Edits to a nanobody against a SpoIIAA-like protein

The target is a SpoIIAA-like protein from Flavobacteriaceae.

Target sequence: MKIVDSTLADQIKDVYISDYGNFYFLDDVIISELDEGITYTWEEAKKVIEAAKAFYGPTINVSYVSNRINKYSVKPSDWLKFYRGNNRLNAYAVVTKSENSWFNALMEKLFSNVEIERFDNLYEAIDWAKRLSSANLAS

Starting nanobody, numbered sequentially along the chain: EVQLVESGGGLVQAGESLRLSCAASGSISSAEYMGWYRQPPGKQREGVAAIISNGRTFYAESVKGRFAISKANAKNTVYLQMNSLRPEDTAVYYCKVTLSGRNYWGQGTQVTVSS

This is the structural model for those sequences.
Amino acid sequence: MKIVDSTLADQIKDVYISDYGNFYFLDDVIISELDEGITYTWEEAKKVIEAAKAFYGPTINVSYVSNRINKYSVKPSDWLKFYRGNNRLNAYAVVTKSENSWFNALMEKLFSNVEIERFDNLYEAIDWAKRLSSANLAS
Amino acid sequence: EVQLVESGGGLVQAGESLRLSCAASGSISSAEYMGWYRQPPGKQREGVAAIISNGRTFYAESVKGRFAISKANAKNTVYLQMNSLRPEDTAVYYCKVTLSGRNYWGQGTQVTVSS
Repeated sequence: MKIVDSTLADQIKDVYISDYGNFYFLDDVIISELDEGITYTWEEAKKVIEAAKAFYGPTINVSYVSNRINKYSVKPSDWLKFYRGNNRLNAYAVVTKSENSWFNALMEKLFSNVEIERFDNLYEAIDWAKRLSSANLAS
Repeated sequence: EVQLVESGGGLVQAGESLRLSCAASGSISSAEYMGWYRQPPGKQREGVAAIISNGRTFYAESVKGRFAISKANAKNTVYLQMNSLRPEDTAVYYCKVTLSGRNYWGQGTQVTVSS
């Protein structure tokens, strides 16, 4: 299910529109829906991070939902570059029915200490991600 | 299978307006997503504007306030109204429609803005 087809579409505040897919900005969650067959790299991620800083402020404090409705690749070593920049995610949800996509996400976890969880339902993933965002922002 | 054909491109002077059209071969009334993208000379294609199924619109920062995306379901057409054009808006413009979970792209139309 794409987010634009869900009851969550009204919660979208902004969209980073790119050739490799879209990143939907909610209040405390970023949702990615990337196109079939792309390789998502640090160069693409940098552009998204700058867009997120412009929208959320210079200190990003959100959860991330990778809605993997299409098959695509992520370069695993590029996660190290993300964490060297002192960028932090509260949570990393992966929505997929593919065991290969979930296994690749677990390999990504080896390079980070972020909470990561698999879902096959977009609503459950966003609810989980929002709870973790709220817990981290509780002050 | 839906085919998309862009039109309305051309050569214009800076400050002028153009309206791009994207005609679909089938109904777009239930389309989940419609977007305009552009590829400037020697650069990667970038997103310009989007309209989603509930009618909300979104824009790249570089075009906010100048460009407007809309659709006419009765004509199976998506539009991009481009006002106050600048030389940096020079690009091939593409439309994208997502319908029944499938993405469809047009072949592109050239827009050239002279200073």

All structures and binding effects described here are computed, and none is measured.

(1) The I52T variant is predicted to bind less well than its parent, the best design so far, which here is the starting nanobody. Binder I52, in CDR2, rests against target V4, and with threonine no reliable binding arrangement emerges. Threonine keeps the branched shape but is smaller and more polar, so it probably covers the valine less well.

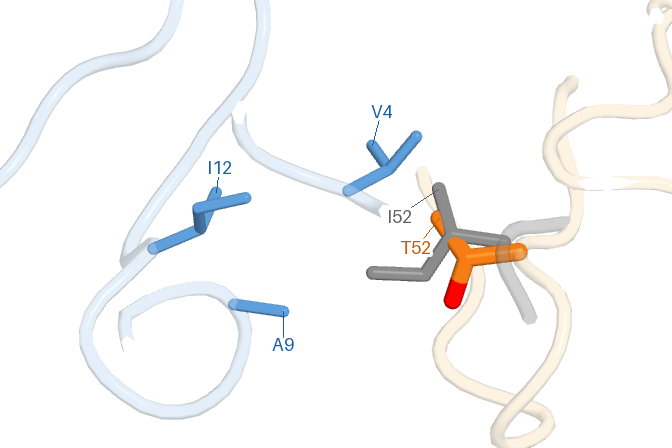
I52T overlaid on the parent's pose near target V4, A9 and I12, with the old side chain in gray, the new one in orange and target residues in blue. In every panel, a dashed line is a polar contact in that particular model; the discussion ignores those that don't recur across predictions.

(2) With R56E in place, the target is predicted to be engaged less well than by the parent. Binder R56, in CDR2, hydrogen-bonds to the backbone of target A9, D10 and I12. The variant's placement is uncertain, but glutamate cannot donate such bonds and would bring negative charge toward target D10.

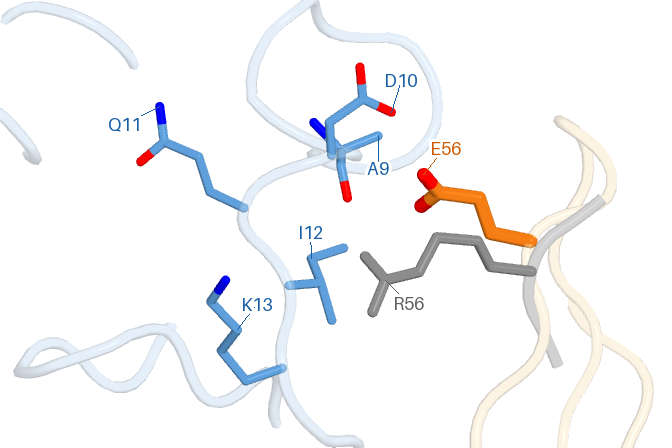
R56E with target A9, D10 and I12.

(3) The Y33D variant engages the target less strongly than the parent in the prediction. Binder Y33, in CDR1, lies against target N22 and hydrogen-bonds to it. The aspartate variant has no dependable modelled fit, perhaps because a short, charged side chain is costly to bury where the ring sat.

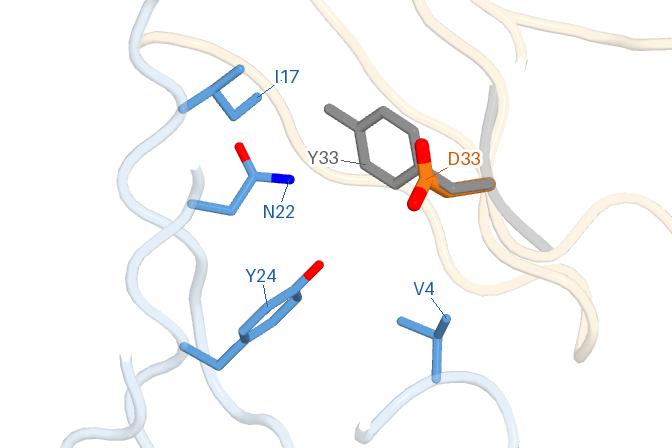
Y33D overlaid on the parent's pose, with target I17, N22 and Y24.

(4) In terms of predicted binding, F58L is a step backward from the parent. The ring of binder F58, in CDR2, lies across target I12, D14 and V15. Leucine is also hydrophobic, yet the variant cannot be placed with confidence, which suggests that this patch needs the breadth of a flat ring.

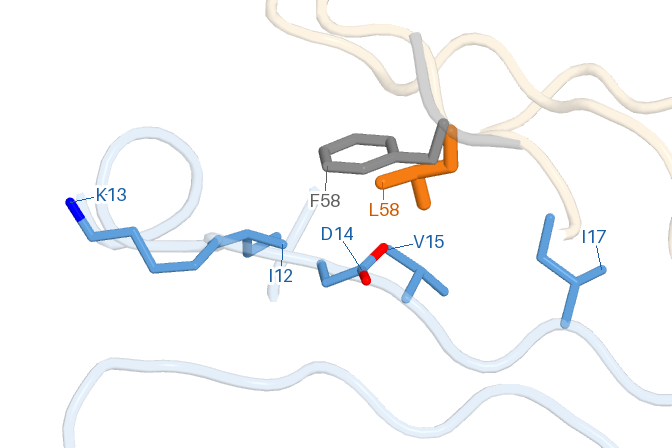
F58L overlaid on the parent's pose, with target I12, D14 and V15.

(5) What A50W+F58P does to predicted binding, relative to the parent, is reduce it. In the binder's CDR2, the small A50 fits against target I17, while F58 covers target I12, D14 and V15. No convincing complex is obtained for the variant. Tryptophan may crowd I17, and proline removes the ring and may distort the backbone, but the two effects cannot be separated.

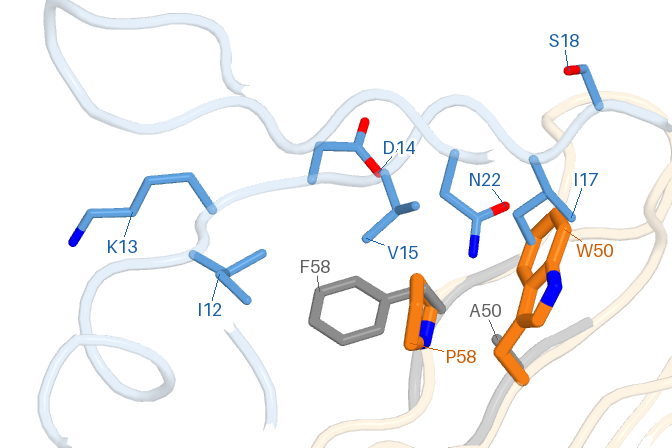
A50W+F58P overlaid on the parent's pose, with target I12, D14, V15 and I17.

(6) With N54A+R56Y in place, modelled engagement is weaker than with the parent. Binder N54, in CDR2, hydrogen-bonds to target D10, and R56 bonds to the backbone in the same stretch. Alanine has no side-chain donor, and tyrosine is unlikely to reproduce arginine's spread of bonds. The variant's position is unresolved, and either edit could be responsible.

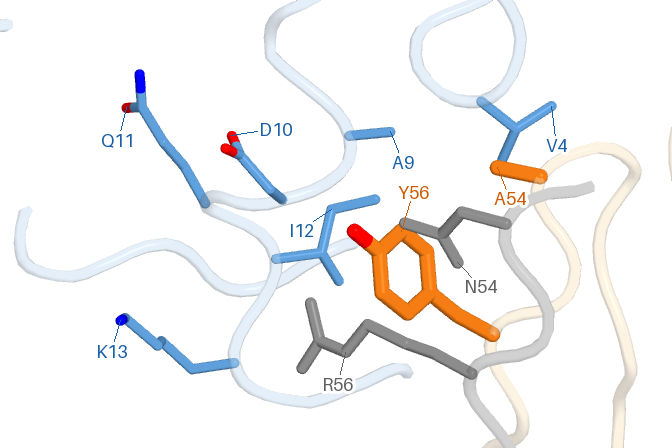
N54A+R56Y with target A9, D10 and I12.

(7) The T98I variant is expected to engage the target less strongly than the parent. Binder T98, in CDR3, sits against K2 in a target loop. Isoleucine exchanges the hydroxyl for extra hydrocarbon and yields no trustworthy arrangement, so these polar surroundings may suit a small polar residue better.

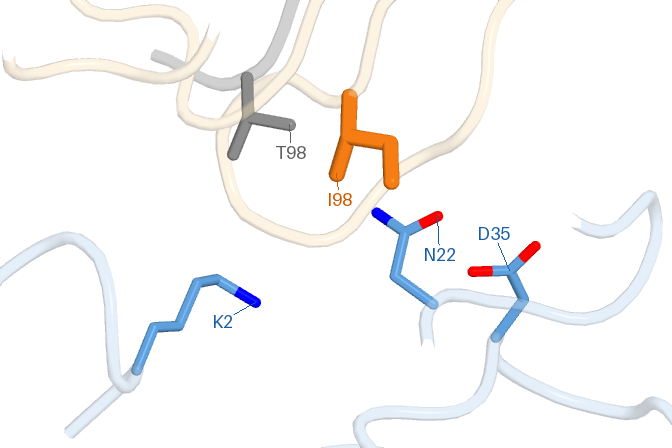
T98I with target K2, N22 and D35.

(8) For predicted binding, T98W is a setback relative to the parent. A large indole replaces the threonine beside target K2, and the binding mode is again uncertain. Both replacements at binder position 98 are bigger and more hydrophobic than threonine, so limited room or an unsuitable polar environment could explain both.

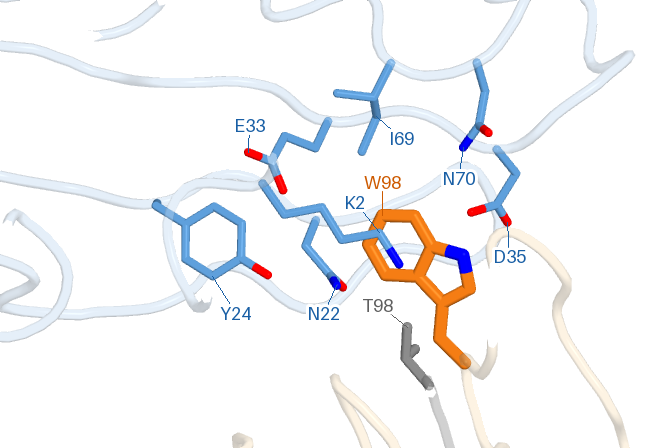
T98W with target K2, N22, Y24, D35 and N70.

(9) What G101N does to predicted binding is improve it greatly over the parent. Binder G101, in CDR3, only grazes target K2, whereas asparagine forms a hydrogen bond to it. The amide plausibly turns a marginal contact into an anchor for the loop. This variant becomes the parent.

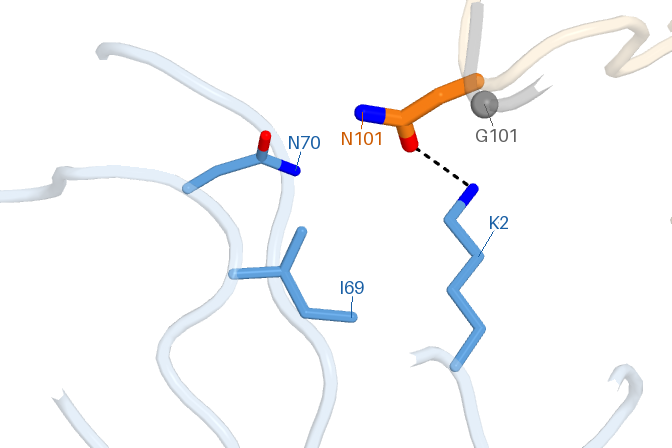
G101N with target K2, I69 and N70.

(10) With N54W in place, the target is engaged far less well than by the parent, according to the prediction. The edit removes the asparagine that hydrogen-bonds to target D10, and the variant finds no well-defined position. A bulky ring is probably a poor substitute for a compact donor beside this aspartate.

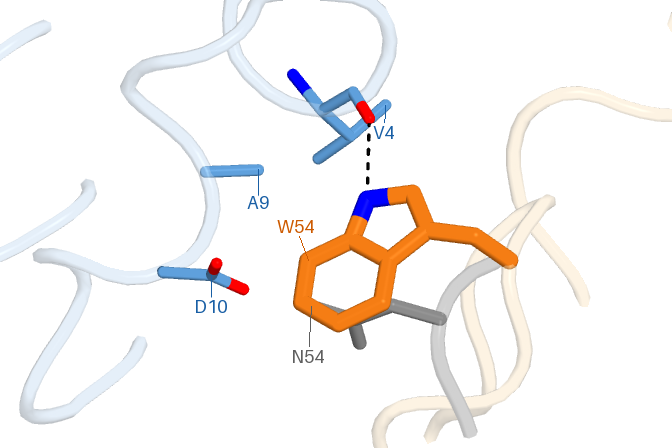
N54W with target V4, A9 and D10.

(11) The Y33N variant is predicted to engage the target much less strongly than the parent. In this parent, binder Y33 leans on target N22 without the earlier hydrogen bond. Asparagine, like aspartate, gives no credible fit, so the problem seems to go beyond charge to the loss of nonpolar surface.

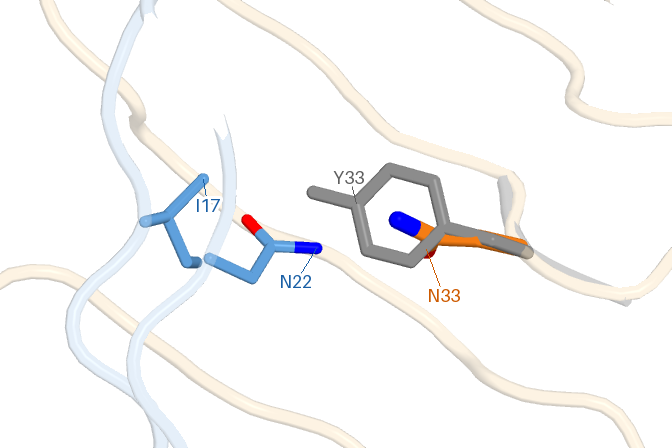
Y33N overlaid on the parent's pose, with target I17 and N22.

(12) In modelled binding, N101T is a large step backward from the parent. It replaces the amide that bonds to target K2, and the variant cannot be positioned reliably. Threonine can also form hydrogen bonds, but its shorter, branched side chain may not present a polar group at the required distance and angle.

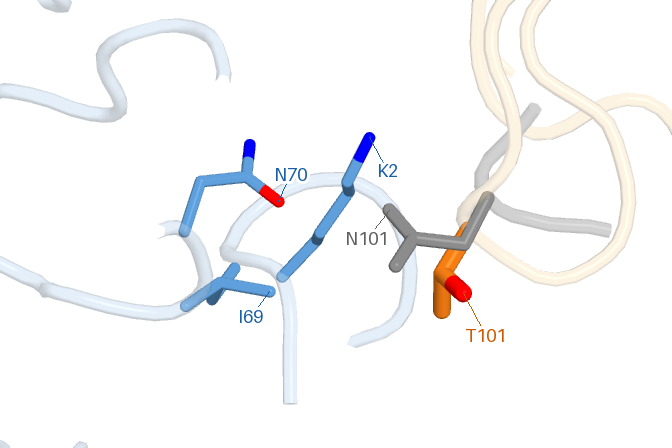
N101T with target K2, I69 and N70.

(13) The effect of N54K+R56Y on predicted binding is to reduce it sharply relative to the parent. Binder N54 bonds to target D10, and R56 to the backbone of D10 and I12. Lysine could in principle pair with the aspartate, but no dependable complex results. Neither edit is tested alone, so the loss cannot be assigned to one of them.

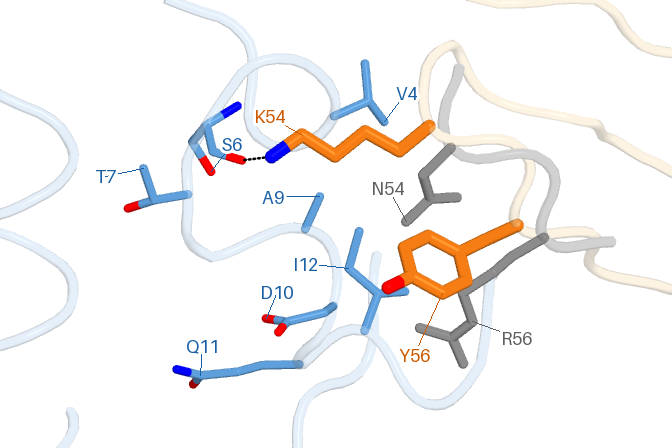
N54K+R56Y with target A9, D10 and I12.

(14) With Y33I in place, predicted engagement is better than with the parent. Where tyrosine rests on target N22, isoleucine only brushes target V15, I17, N22 and Y24. New packing appears elsewhere: binder E32 meets target K2, binder Y37 meets target S18, and binder F58 meets target K13. A compact hydrophobic residue may let the surfaces settle closer while keeping the nonpolar character that aspartate and asparagine lack. The edit is carried forward alongside G101N.

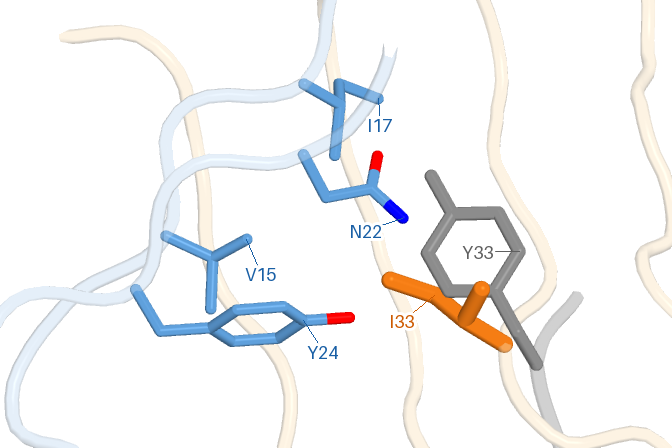
Y33I with target V15, I17, N22 and Y24.

(15) The I33T+S53Y variant engages the target far less strongly than the parent in the model. Binder I33 makes only light contacts, while S53, in CDR2, hydrogen-bonds to the backbone of target V4. The variant's placement is unclear. Threonine makes position 33 polar again, and tyrosine may be too large to keep the close backbone bond, so either edit or both could account for the loss.

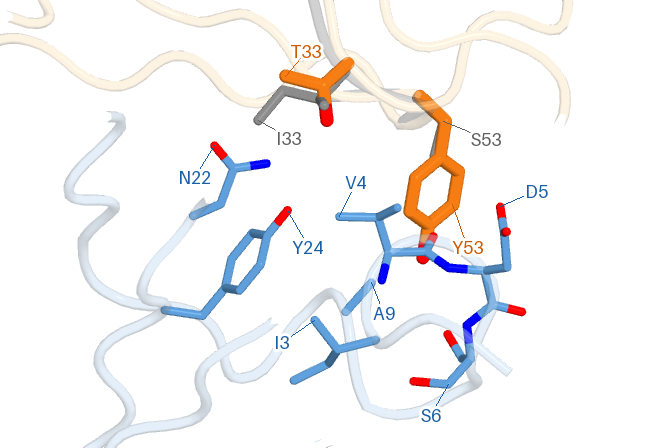
I33T+S53Y overlaid on the parent's pose, with target V4, D5, N22 and Y24.

(16) In terms of predicted binding, M34I+R102V is an improvement over the parent. Neither binder position, 34 in CDR1 or 102 in CDR3, touches the target consistently before or after the change, so the contacts do not explain the gain. An indirect effect on loop shape is possible, and neither edit can be credited alone. Both pass into the new parent.

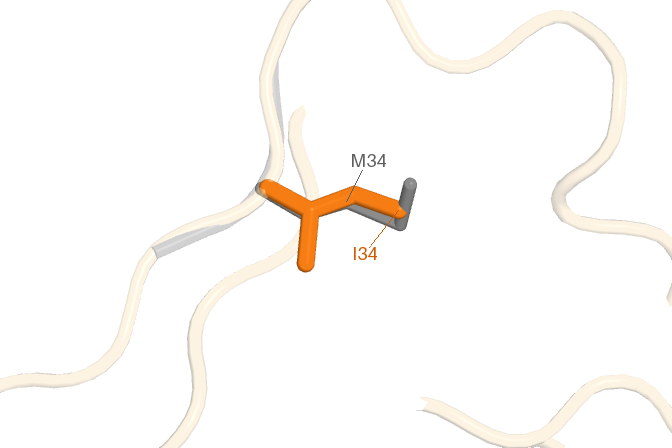
M34I, with no target residue near enough to be drawn.

(17) What N101D does to computed binding, relative to the parent, is weaken it. Binder N101 now lies against target K2 and hydrogen-bonds to both K2 and target N70. Aspartate keeps the packing and forms a salt bridge with K2, but the hydrogen bonds of the amide are gone. The ion pair apparently does not compensate for losing a group that can both donate and accept.

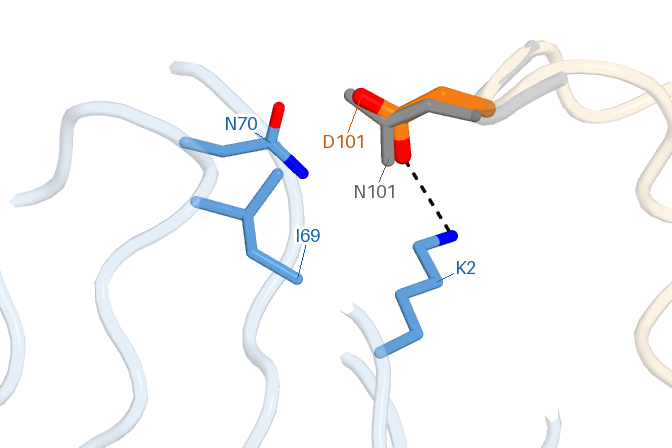
N101D with target K2, I69 and N70.

(18) With E32K in place, the target is predicted to be engaged far less well than by the parent. Binder E32, in CDR1, packs against target K2 and forms a salt bridge with it, despite lying near the like-charged target D5. Lysine instead rests on target V4 and D5 and pairs with D5, while binder N101 loses its hydrogen bonds to K2 and N70. Relieving the repulsion thus appears to be worth much less than the network around K2.

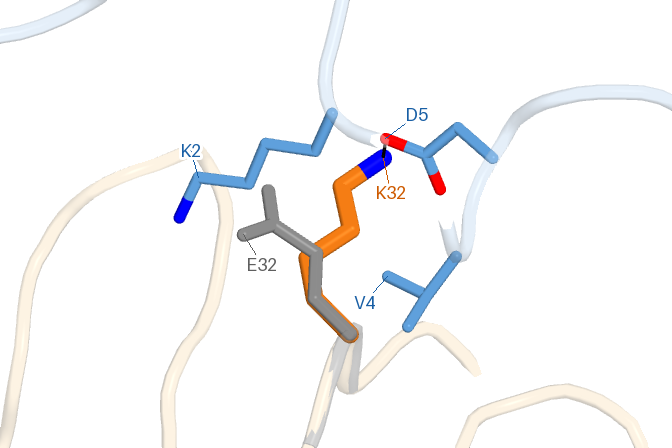
E32K with target K2, V4 and D5.

The best design overall is variant 16, which carries Y33I+M34I+G101N+R102V. It is predicted to bind far better than the starting nanobody, and its interface is modelled with confidence.

Final sequence: EVQLVESGGGLVQAGESLRLSCAASGSISSAEIIGWYRQPPGKQREGVAAIISNGRTFYAESVKGRFAISKANAKNTVYLQMNSLRPEDTAVYYCKVTLSNVNYWGQGTQVTVSS

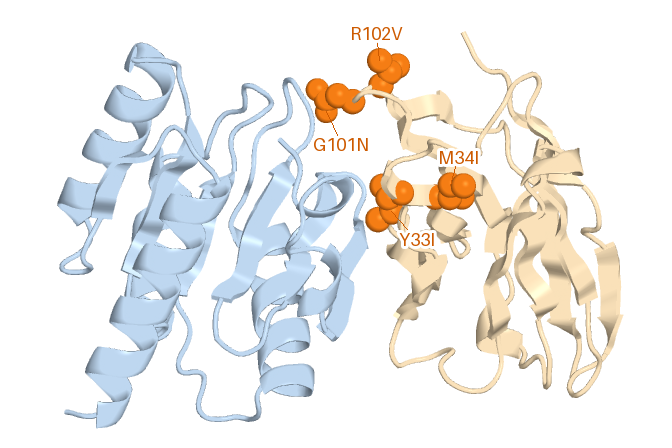
The whole final complex, with the target in pale blue, the binder in pale orange and the side chains that differ from the start as orange spheres.

The predictions favor a binder that holds target K2 with both an acid and a neutral amide: glutamate at position 32 and asparagine at 101, the latter also reaching target N70. They disfavor lysine at 32 and glycine, threonine or aspartate at 101. At nearby position 98, threonine is preferred to larger hydrophobic residues.

In CDR2, the predictions favor keeping the original side chains. Binder I52 supplies hydrophobic packing against target V4, and F58 lays an aromatic ring over target I12 to V15. Binder N54 provides a compact polar partner for target D10, and R56 donates hydrogen bonds to the backbone of target A9, D10 and I12. The small A50 and S53 fit against target I17 and the V4 backbone, although their bulky replacements are tested only alongside other edits.

At binder position 33, the predictions favor compact, hydrophobic isoleucine over tyrosine, and short polar or acidic residues are best avoided. The pair I34 and V102 is favored without any steady target contact. The remaining modelled contacts are untested by edits: binder Y37 against target I17 and S18, binder Q44 with target K47, binder R45 with target D19, and binder K96 and N103 with target D35.